# Nanobody substitutions against UPF0235 protein KGY41_05715

The target is UPF0235 protein KGY41_05715 from Desulfovermiculus.

Target sequence: MYKADQCIQPQSQGCQIRIWVQPGAKKTELAGLYQGCIKVRLKAPPVDNKANRELVAFLAHTLGLKPRHIRLTSGQNSRKKIFHIQMDAQPDVSSLRRALCP

Starting nanobody, numbered sequentially rather than by an antibody scheme: QVQLVESGGGLVQAGGSLRLSCAVSGRTDSVLVYGWFRQAPGKEREFVATISAFGGRTLYADSVKGRFTISRDTAKNMVFLQMNSLKIEDTALYYCAVRTRPGVSDSYELSAYDYWGQGTQVTVSS

All structures and effects on binding described here are computed predictions, not measurements.

Mutant 1. The starting nanobody, the first baseline, receives p.Leu32Tyr and p.Val33Ile in CDR1 and p.Asp106Ser in CDR3. Leu32 rests on target Ala99, Val33 lies against target Gly64, and Asp106 hydrogen-bonds to target His61. Under these substitutions, predicted affinity moves sharply downward. The model finds no reliable placement for the mutant. Tyrosine may be too bulky beside Ala99, but its effect is not isolated.

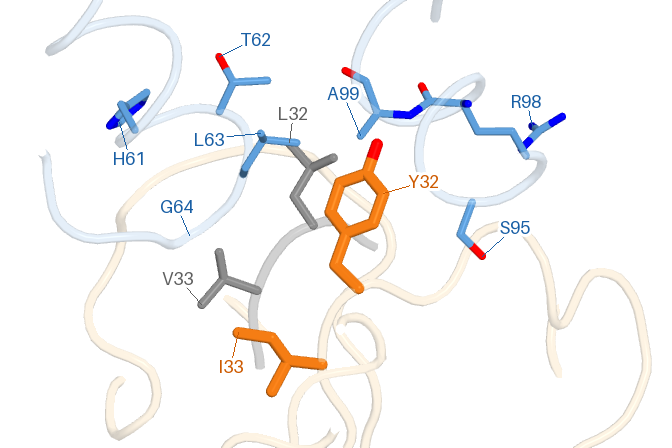
Binder p.Leu32Tyr and p.Val33Ile near target Gly64 and Ala99, with old side chains gray, new ones orange and target residues blue. In every panel, a dashed line is a polar contact in that particular model; the text counts only contacts that most of the models share.

Mutant 2. CDR3 takes p.Pro102Ser and p.Asp106Arg. Binder Pro102 sits against target Leu30, Phe58 and Thr62, while Asp106 bonds to target His61. For this binder, predicted association is strongly disfavored relative to the baseline. Its position on the target is uncertain. Serine would give up proline's rigidity and nonpolar surface at a largely hydrophobic patch, and arginine reverses a charge beside His61, so either could contribute.

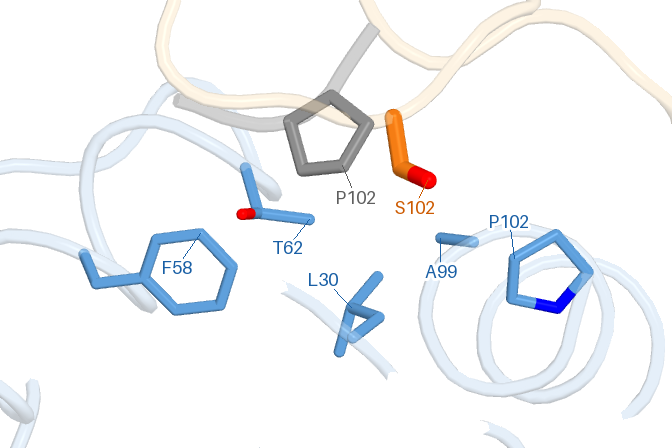
Binder p.Pro102Ser with target Leu30, Phe58 and Thr62.

Mutant 3. This pairs p.Gly55Tyr in CDR2 with p.Arg99Asn in CDR3. Gly55 makes backbone-to-backbone hydrogen bonds with target Asp88 and Ala89, and Arg99 bonds to the backbone of target His61. The predicted binding outcome, compared with the baseline, is a large loss. No dependable complex emerges. Asparagine may be too short to reach His61, and the tyrosine ring may crowd the target loop.

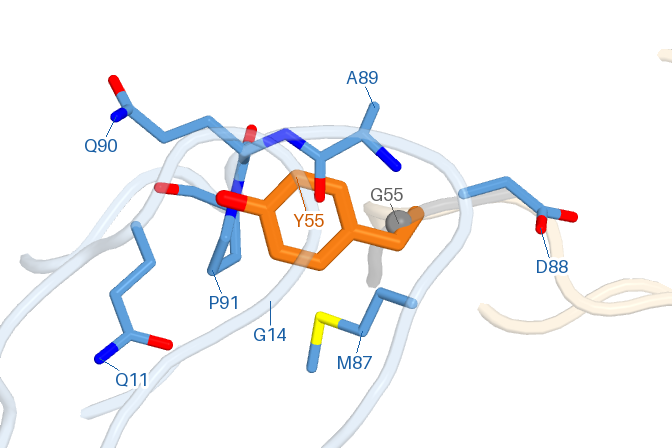
Binder p.Gly55Tyr, overlaid on the baseline pose, near target Met87, Asp88 and Ala89.

Mutant 4. Here p.Gly55Asp and p.Gly103Pro replace glycines that bond through their backbones, Gly55 to target Asp88 and Ala89, and Gly103 in CDR3 to target Thr62. The pair seems to diminish predicted affinity greatly. The new contacts cannot be assigned. Aspartate could be repelled by Asp88, while proline removes a backbone hydrogen-bond donor and may force the loop into another shape.

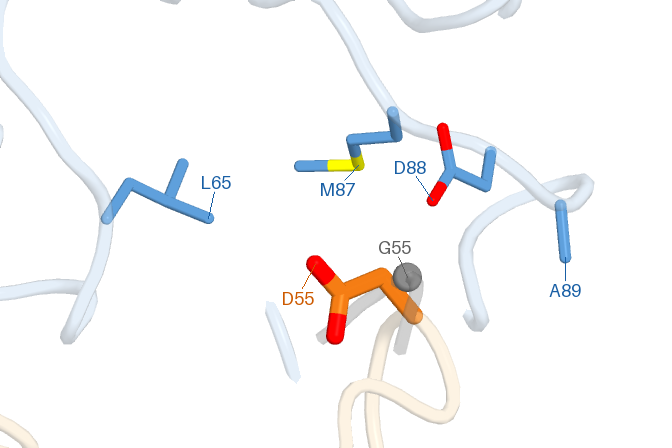
Binder p.Gly55Asp with target Leu65, Met87, Asp88 and Ala89.

Mutant 5. The substitutions are p.Val33Ile, p.Gly55Val and p.Val104Phe. Val33 touches target Gly64, Gly55 bonds to target Asp88 and Ala89, and the backbone of Val104 in CDR3 bonds to target His61. Under these changes, predicted affinity moves upward, and this mutant becomes the baseline. Ile33 stays on Gly64, Val55 trades the backbone bonds for packing against target Leu65 and Met87, and Phe104 lies across target Thr28, Glu54, Ala57 and Phe58. Burying more nonpolar surface plausibly outweighs the lost bonds, which include one from binder Ser52 to target Leu63, though no single substitution can take the credit.

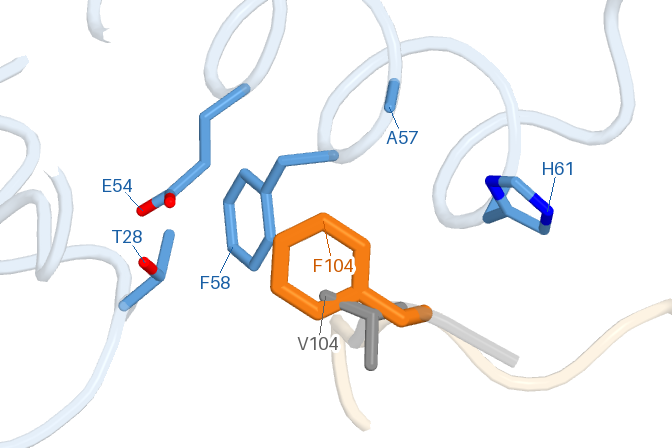
Binder p.Val104Phe with target Thr28, Glu54, Ala57, Phe58 and His61.

Mutant 6. This combines p.Phe54Pro in CDR2 with p.Asp106Ser. Phe54 covers Ser95, Leu96 and Ala99 on a target helix, and Asp106 bonds to target His61. For the binder carrying both, modelled association is favored over the baseline, and both are carried forward. Pro54 covers the same helical patch, and Ser106 touches His61 without the hydrogen bond. Binder Ser52 regains its bond to the target Leu63 backbone and Ile33 now also touches Leu63, while binder Asp29 loses a salt bridge to target Arg98. The compact proline may let CDR2 settle more closely, although Ser106 could also contribute.

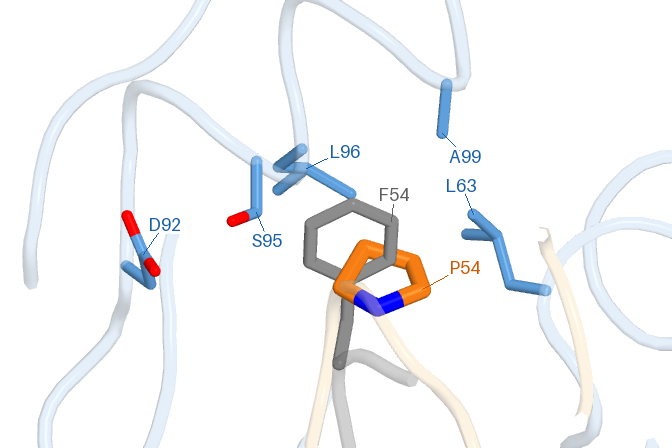
Binder p.Phe54Pro with target Leu63, Ser95, Leu96 and Ala99.

Mutant 7. Two reversions, p.Ile33Val and p.Phe104Val, accompany p.Ser106Pro. Ile33 touches target Leu63 and Gly64, Phe104 covers the patch around target Ala57 and Phe58, and Ser106 touches target His61. The predicted binding outcome against the baseline is a wash, so the baseline stays. Val33 keeps only Gly64, Val104 loses the ring's packing but keeps a backbone bond to His61, and Pro106 still touches His61. The larger side chains may be dispensable, or Pro106 may offset their loss.

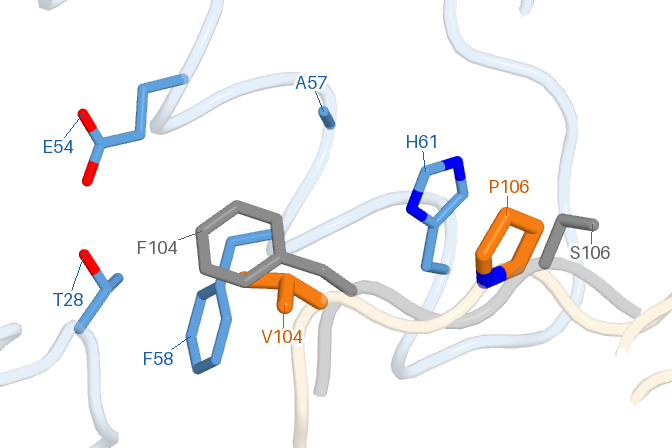
Binder p.Phe104Val and p.Ser106Pro with target Ala57, Phe58 and His61.

Mutant 8. The changes are p.Asp29Glu in CDR1, p.Pro54Asp and p.Ser106Tyr. Asp29 only grazes target Arg98, Pro54 rests on target Ser95, Leu96 and Ala99, and Ser106 meets target His61. Together they seem to diminish predicted affinity severely. The model cannot place this binder with confidence. Burying a carboxylate against Leu96 and Ala99 would probably be costly, and tyrosine may fit poorly beside His61.

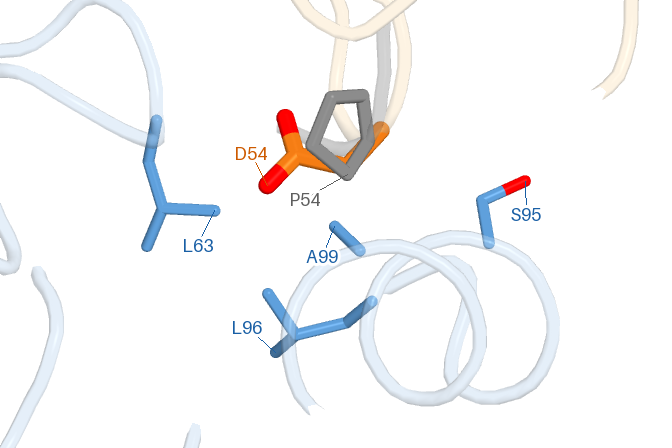
Binder p.Pro54Asp, overlaid on the baseline pose, with target Ser95, Leu96 and Ala99.

Mutant 9. This carries p.Ile33Arg and p.Phe104Ser. Ile33 lies on target Leu63 and Gly64, and the Phe104 ring spans target Thr28, Glu54, Ala57 and Phe58. Under this pair, computed affinity moves steeply downward. The bound arrangement is unresolved. Both sites exchange hydrophobic side chains for polar ones. Since mutant 7 manages without the ring, a long, charged residue at 33 is a reasonable suspect, although serine is also less hydrophobic than valine.

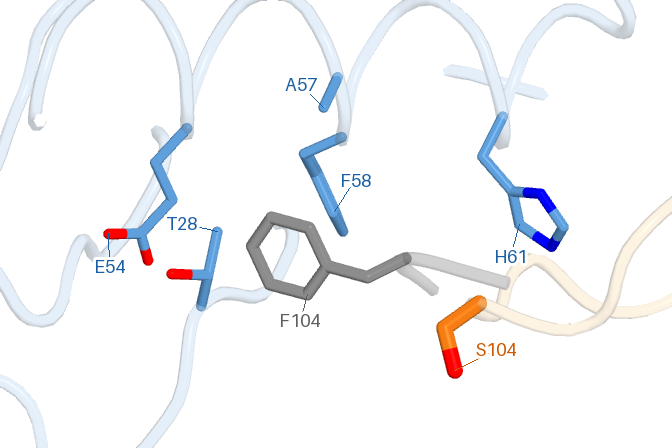
Binder p.Phe104Ser with target Thr28, Glu54, Ala57 and Phe58.

Mutant 10. Here p.Ser52Tyr in CDR2 joins p.Phe104Leu. Ser52 hydrogen-bonds to the backbone of target Leu63, and Phe104 sits on the target helix bearing Ala57 and Phe58. For this binder, predicted association is heavily disfavored relative to the baseline. There is no trustworthy pose to inspect. Leucine keeps position 104 nonpolar, so the likelier problem is that tyrosine cannot put its hydroxyl where the much smaller serine does.

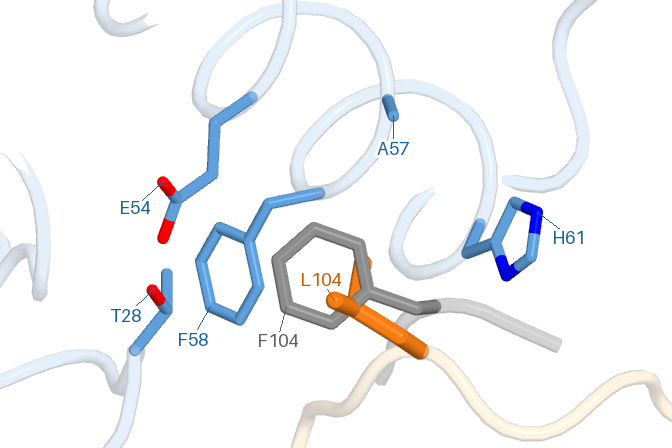
Binder p.Phe104Leu with target Ala57, Phe58 and His61.

Mutant 11. The substitutions are p.Leu59Phe in CDR2 and p.Gly103Tyr. Leu59 leans on target Lys66, and the Gly103 backbone bonds to target Thr62. Relative to the baseline, the predicted binding outcome is a large loss. Phe59 reaches target Leu65 and His69 as well as Lys66, but Tyr103 loses the Thr62 bond and only brushes target Phe58, His61 and Thr62. Binder Arg99 and Ser106 lose their contacts with His61, although binder Ser105 gains a backbone bond to it. Disturbance of CDR3 probably outweighs the broader contact at 59.

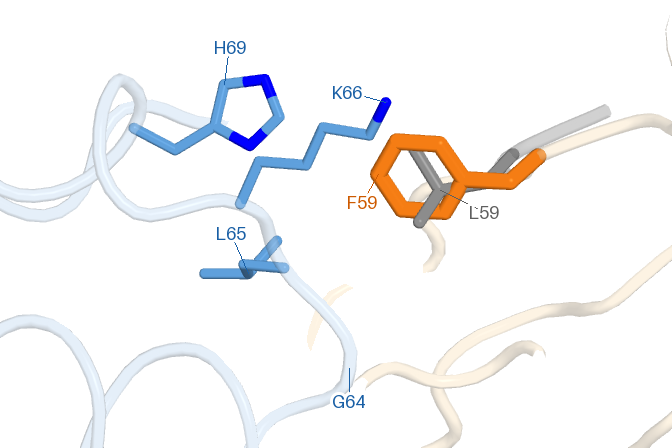
Binder p.Leu59Phe with target Gly64, Leu65, Lys66 and His69.

Mutant 12. This introduces p.Asp29Lys and, in CDR2, p.Arg57Thr. Asp29 is in marginal contact with target Arg98. Arg57 lies against target Leu65 and His69, hydrogen-bonds to His69 and the target Gln86 backbone, and forms a salt bridge with target Asp88. The pair seems to enhance predicted affinity and enters the baseline. Thr57 keeps only the Leu65 contact, and Lys29 lies against Arg98 despite their shared positive charge. These contacts do not explain the gain.

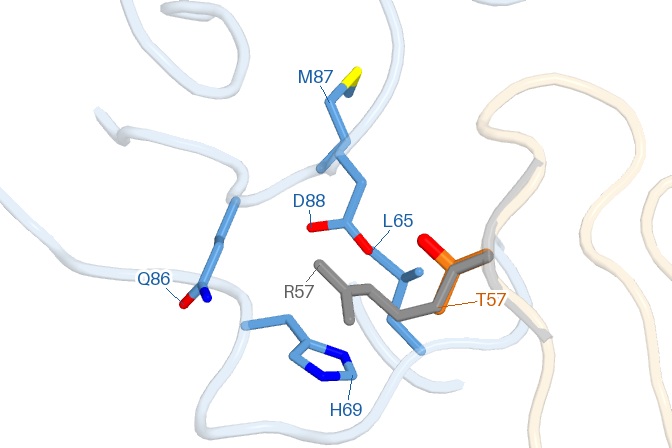
Binder p.Arg57Thr with target Leu65, His69, Gln86 and Asp88.

Mutant 13. The changes are p.Leu32Pro and p.Ser52Gly. Leu32 touches target Ala99, and Ser52 bonds to the target Leu63 backbone. Under these substitutions, predicted affinity moves far downward. The model settles on no clear binding mode. Glycine has no hydroxyl to make the bond, and proline could distort CDR1, so either may be responsible.

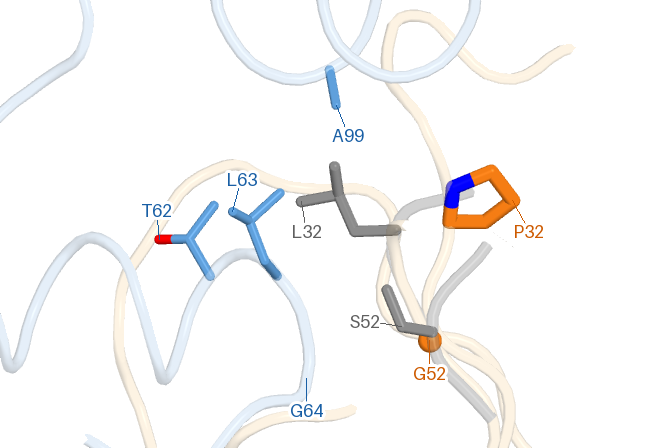
Binder p.Leu32Pro and p.Ser52Gly, overlaid on the baseline pose, with target Leu63, Gly64 and Ala99.

Mutant 14. This combines p.Ser52Asn, p.Pro54Ser and p.Phe104Ile. On the target, Ser52 bonds to Leu63, Pro54 meets Ser95, Leu96 and Ala99, and Phe104 covers the Ala57 and Phe58 patch. For this binder, computed association is strongly disfavored relative to the baseline. Its contacts are uncertain. Isoleucine resembles the valine tolerated at 104, which points toward CDR2, where asparagine changes the hydrogen-bond geometry and serine gives up proline's nonpolar ring.

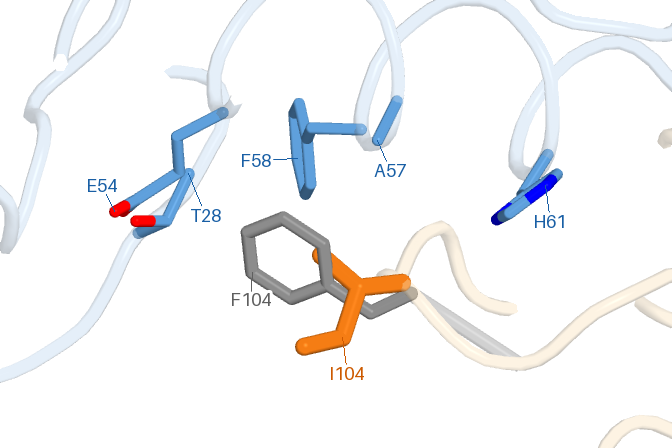
Binder p.Phe104Ile, overlaid on the baseline pose, with target Ala57, Phe58 and His61.

Mutant 15. The substitutions are p.Ile33Gln, p.Ser52Thr and p.Phe104His. Ile33 and Ser52 both engage the target around Leu63, while Phe104 rests on the target helix at Ala57 and Phe58. The predicted binding outcome against the baseline is a heavy loss. No reliable complex is obtained. Glutamine and histidine bring polar groups to packing positions, and threonine's extra methyl may crowd the Leu63 backbone, but these possibilities cannot be separated.

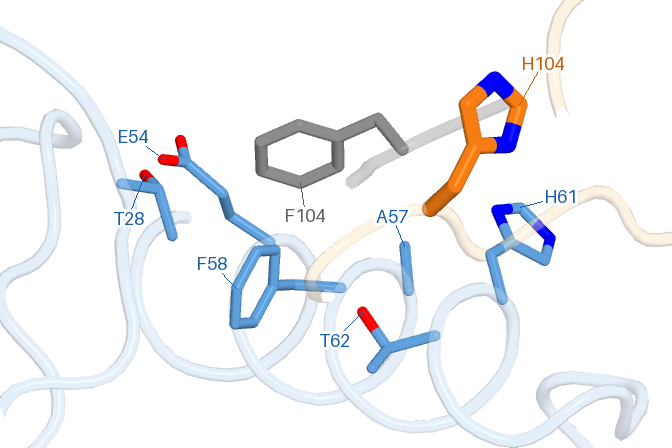
Binder p.Phe104His with target Ala57, Phe58, His61 and Thr62.

Mutant 16. This carries p.Leu32Val, p.Val55Met and p.Arg99Pro. Leu32 touches target Ala99, Val55 sits against target Leu65 and Met87, and Arg99 bonds to the target His61 backbone. The set seems to diminish predicted affinity greatly. The binder's placement is again doubtful. Proline cannot make arginine's bond and may reshape CDR3, while valine may be too short at 32 and methionine too long at 55.

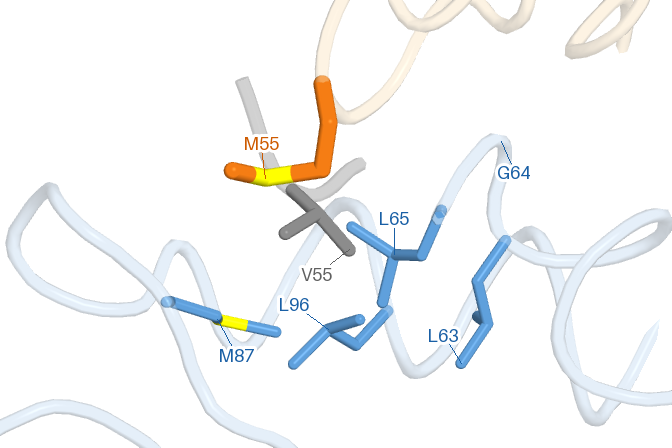
Binder p.Val55Met with target Leu63, Leu65, Met87 and Leu96.

The best design overall is mutant 12, which carries p.Asp29Lys, p.Val33Ile, p.Phe54Pro, p.Gly55Val, p.Arg57Thr, p.Val104Phe and p.Asp106Ser. It is predicted to bind far better than the starting nanobody, and its interface is modelled with confidence.

Final sequence: QVQLVESGGGLVQAGGSLRLSCAVSGRTKSVLIYGWFRQAPGKEREFVATISAPVGTTLYADSVKGRFTISRDTAKNMVFLQMNSLKIEDTALYYCAVRTRPGFSSSYELSAYDYWGQGTQVTVSS

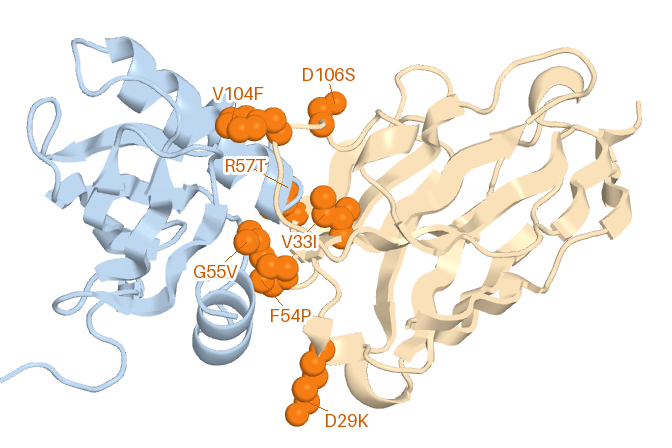
The final complex, with the target pale blue, the binder pale orange and side chains that differ from the start as orange spheres.

Against this target, the predictions favor compact, mostly nonpolar side chains in CDR1 and CDR2. Binder Leu32 and Pro54 cover the target helix around Ala99, Ile33 or valine lies on target Gly64, Val55 meets target Leu65 and Met87, and Leu59 touches target Lys66. Lys29 and Thr57 are favored as a pair, so the salt bridge to target Asp88 appears unnecessary.

The favored designs also keep hydrogen bonds from binder Arg99 and Gly103 to target His61 and Thr62, and the best has binder Ser52 bonded to target Leu63. Binder Pro102 packs against target Leu30 and Phe58. Phe104 with Ser106 suits the target helix bearing Ala57 and His61, though Val104 with Pro106 does about as well alongside Val33.

The predictions argue against replacing binder Leu32, Ser52, Arg99, Pro102 or Gly103, against polar or charged residues at 33, 54 and 104, against long, bulky or acidic residues at 55, and against large ones at 106. Each warning comes from mutants with several substitutions, so it marks a risk rather than an isolated cause.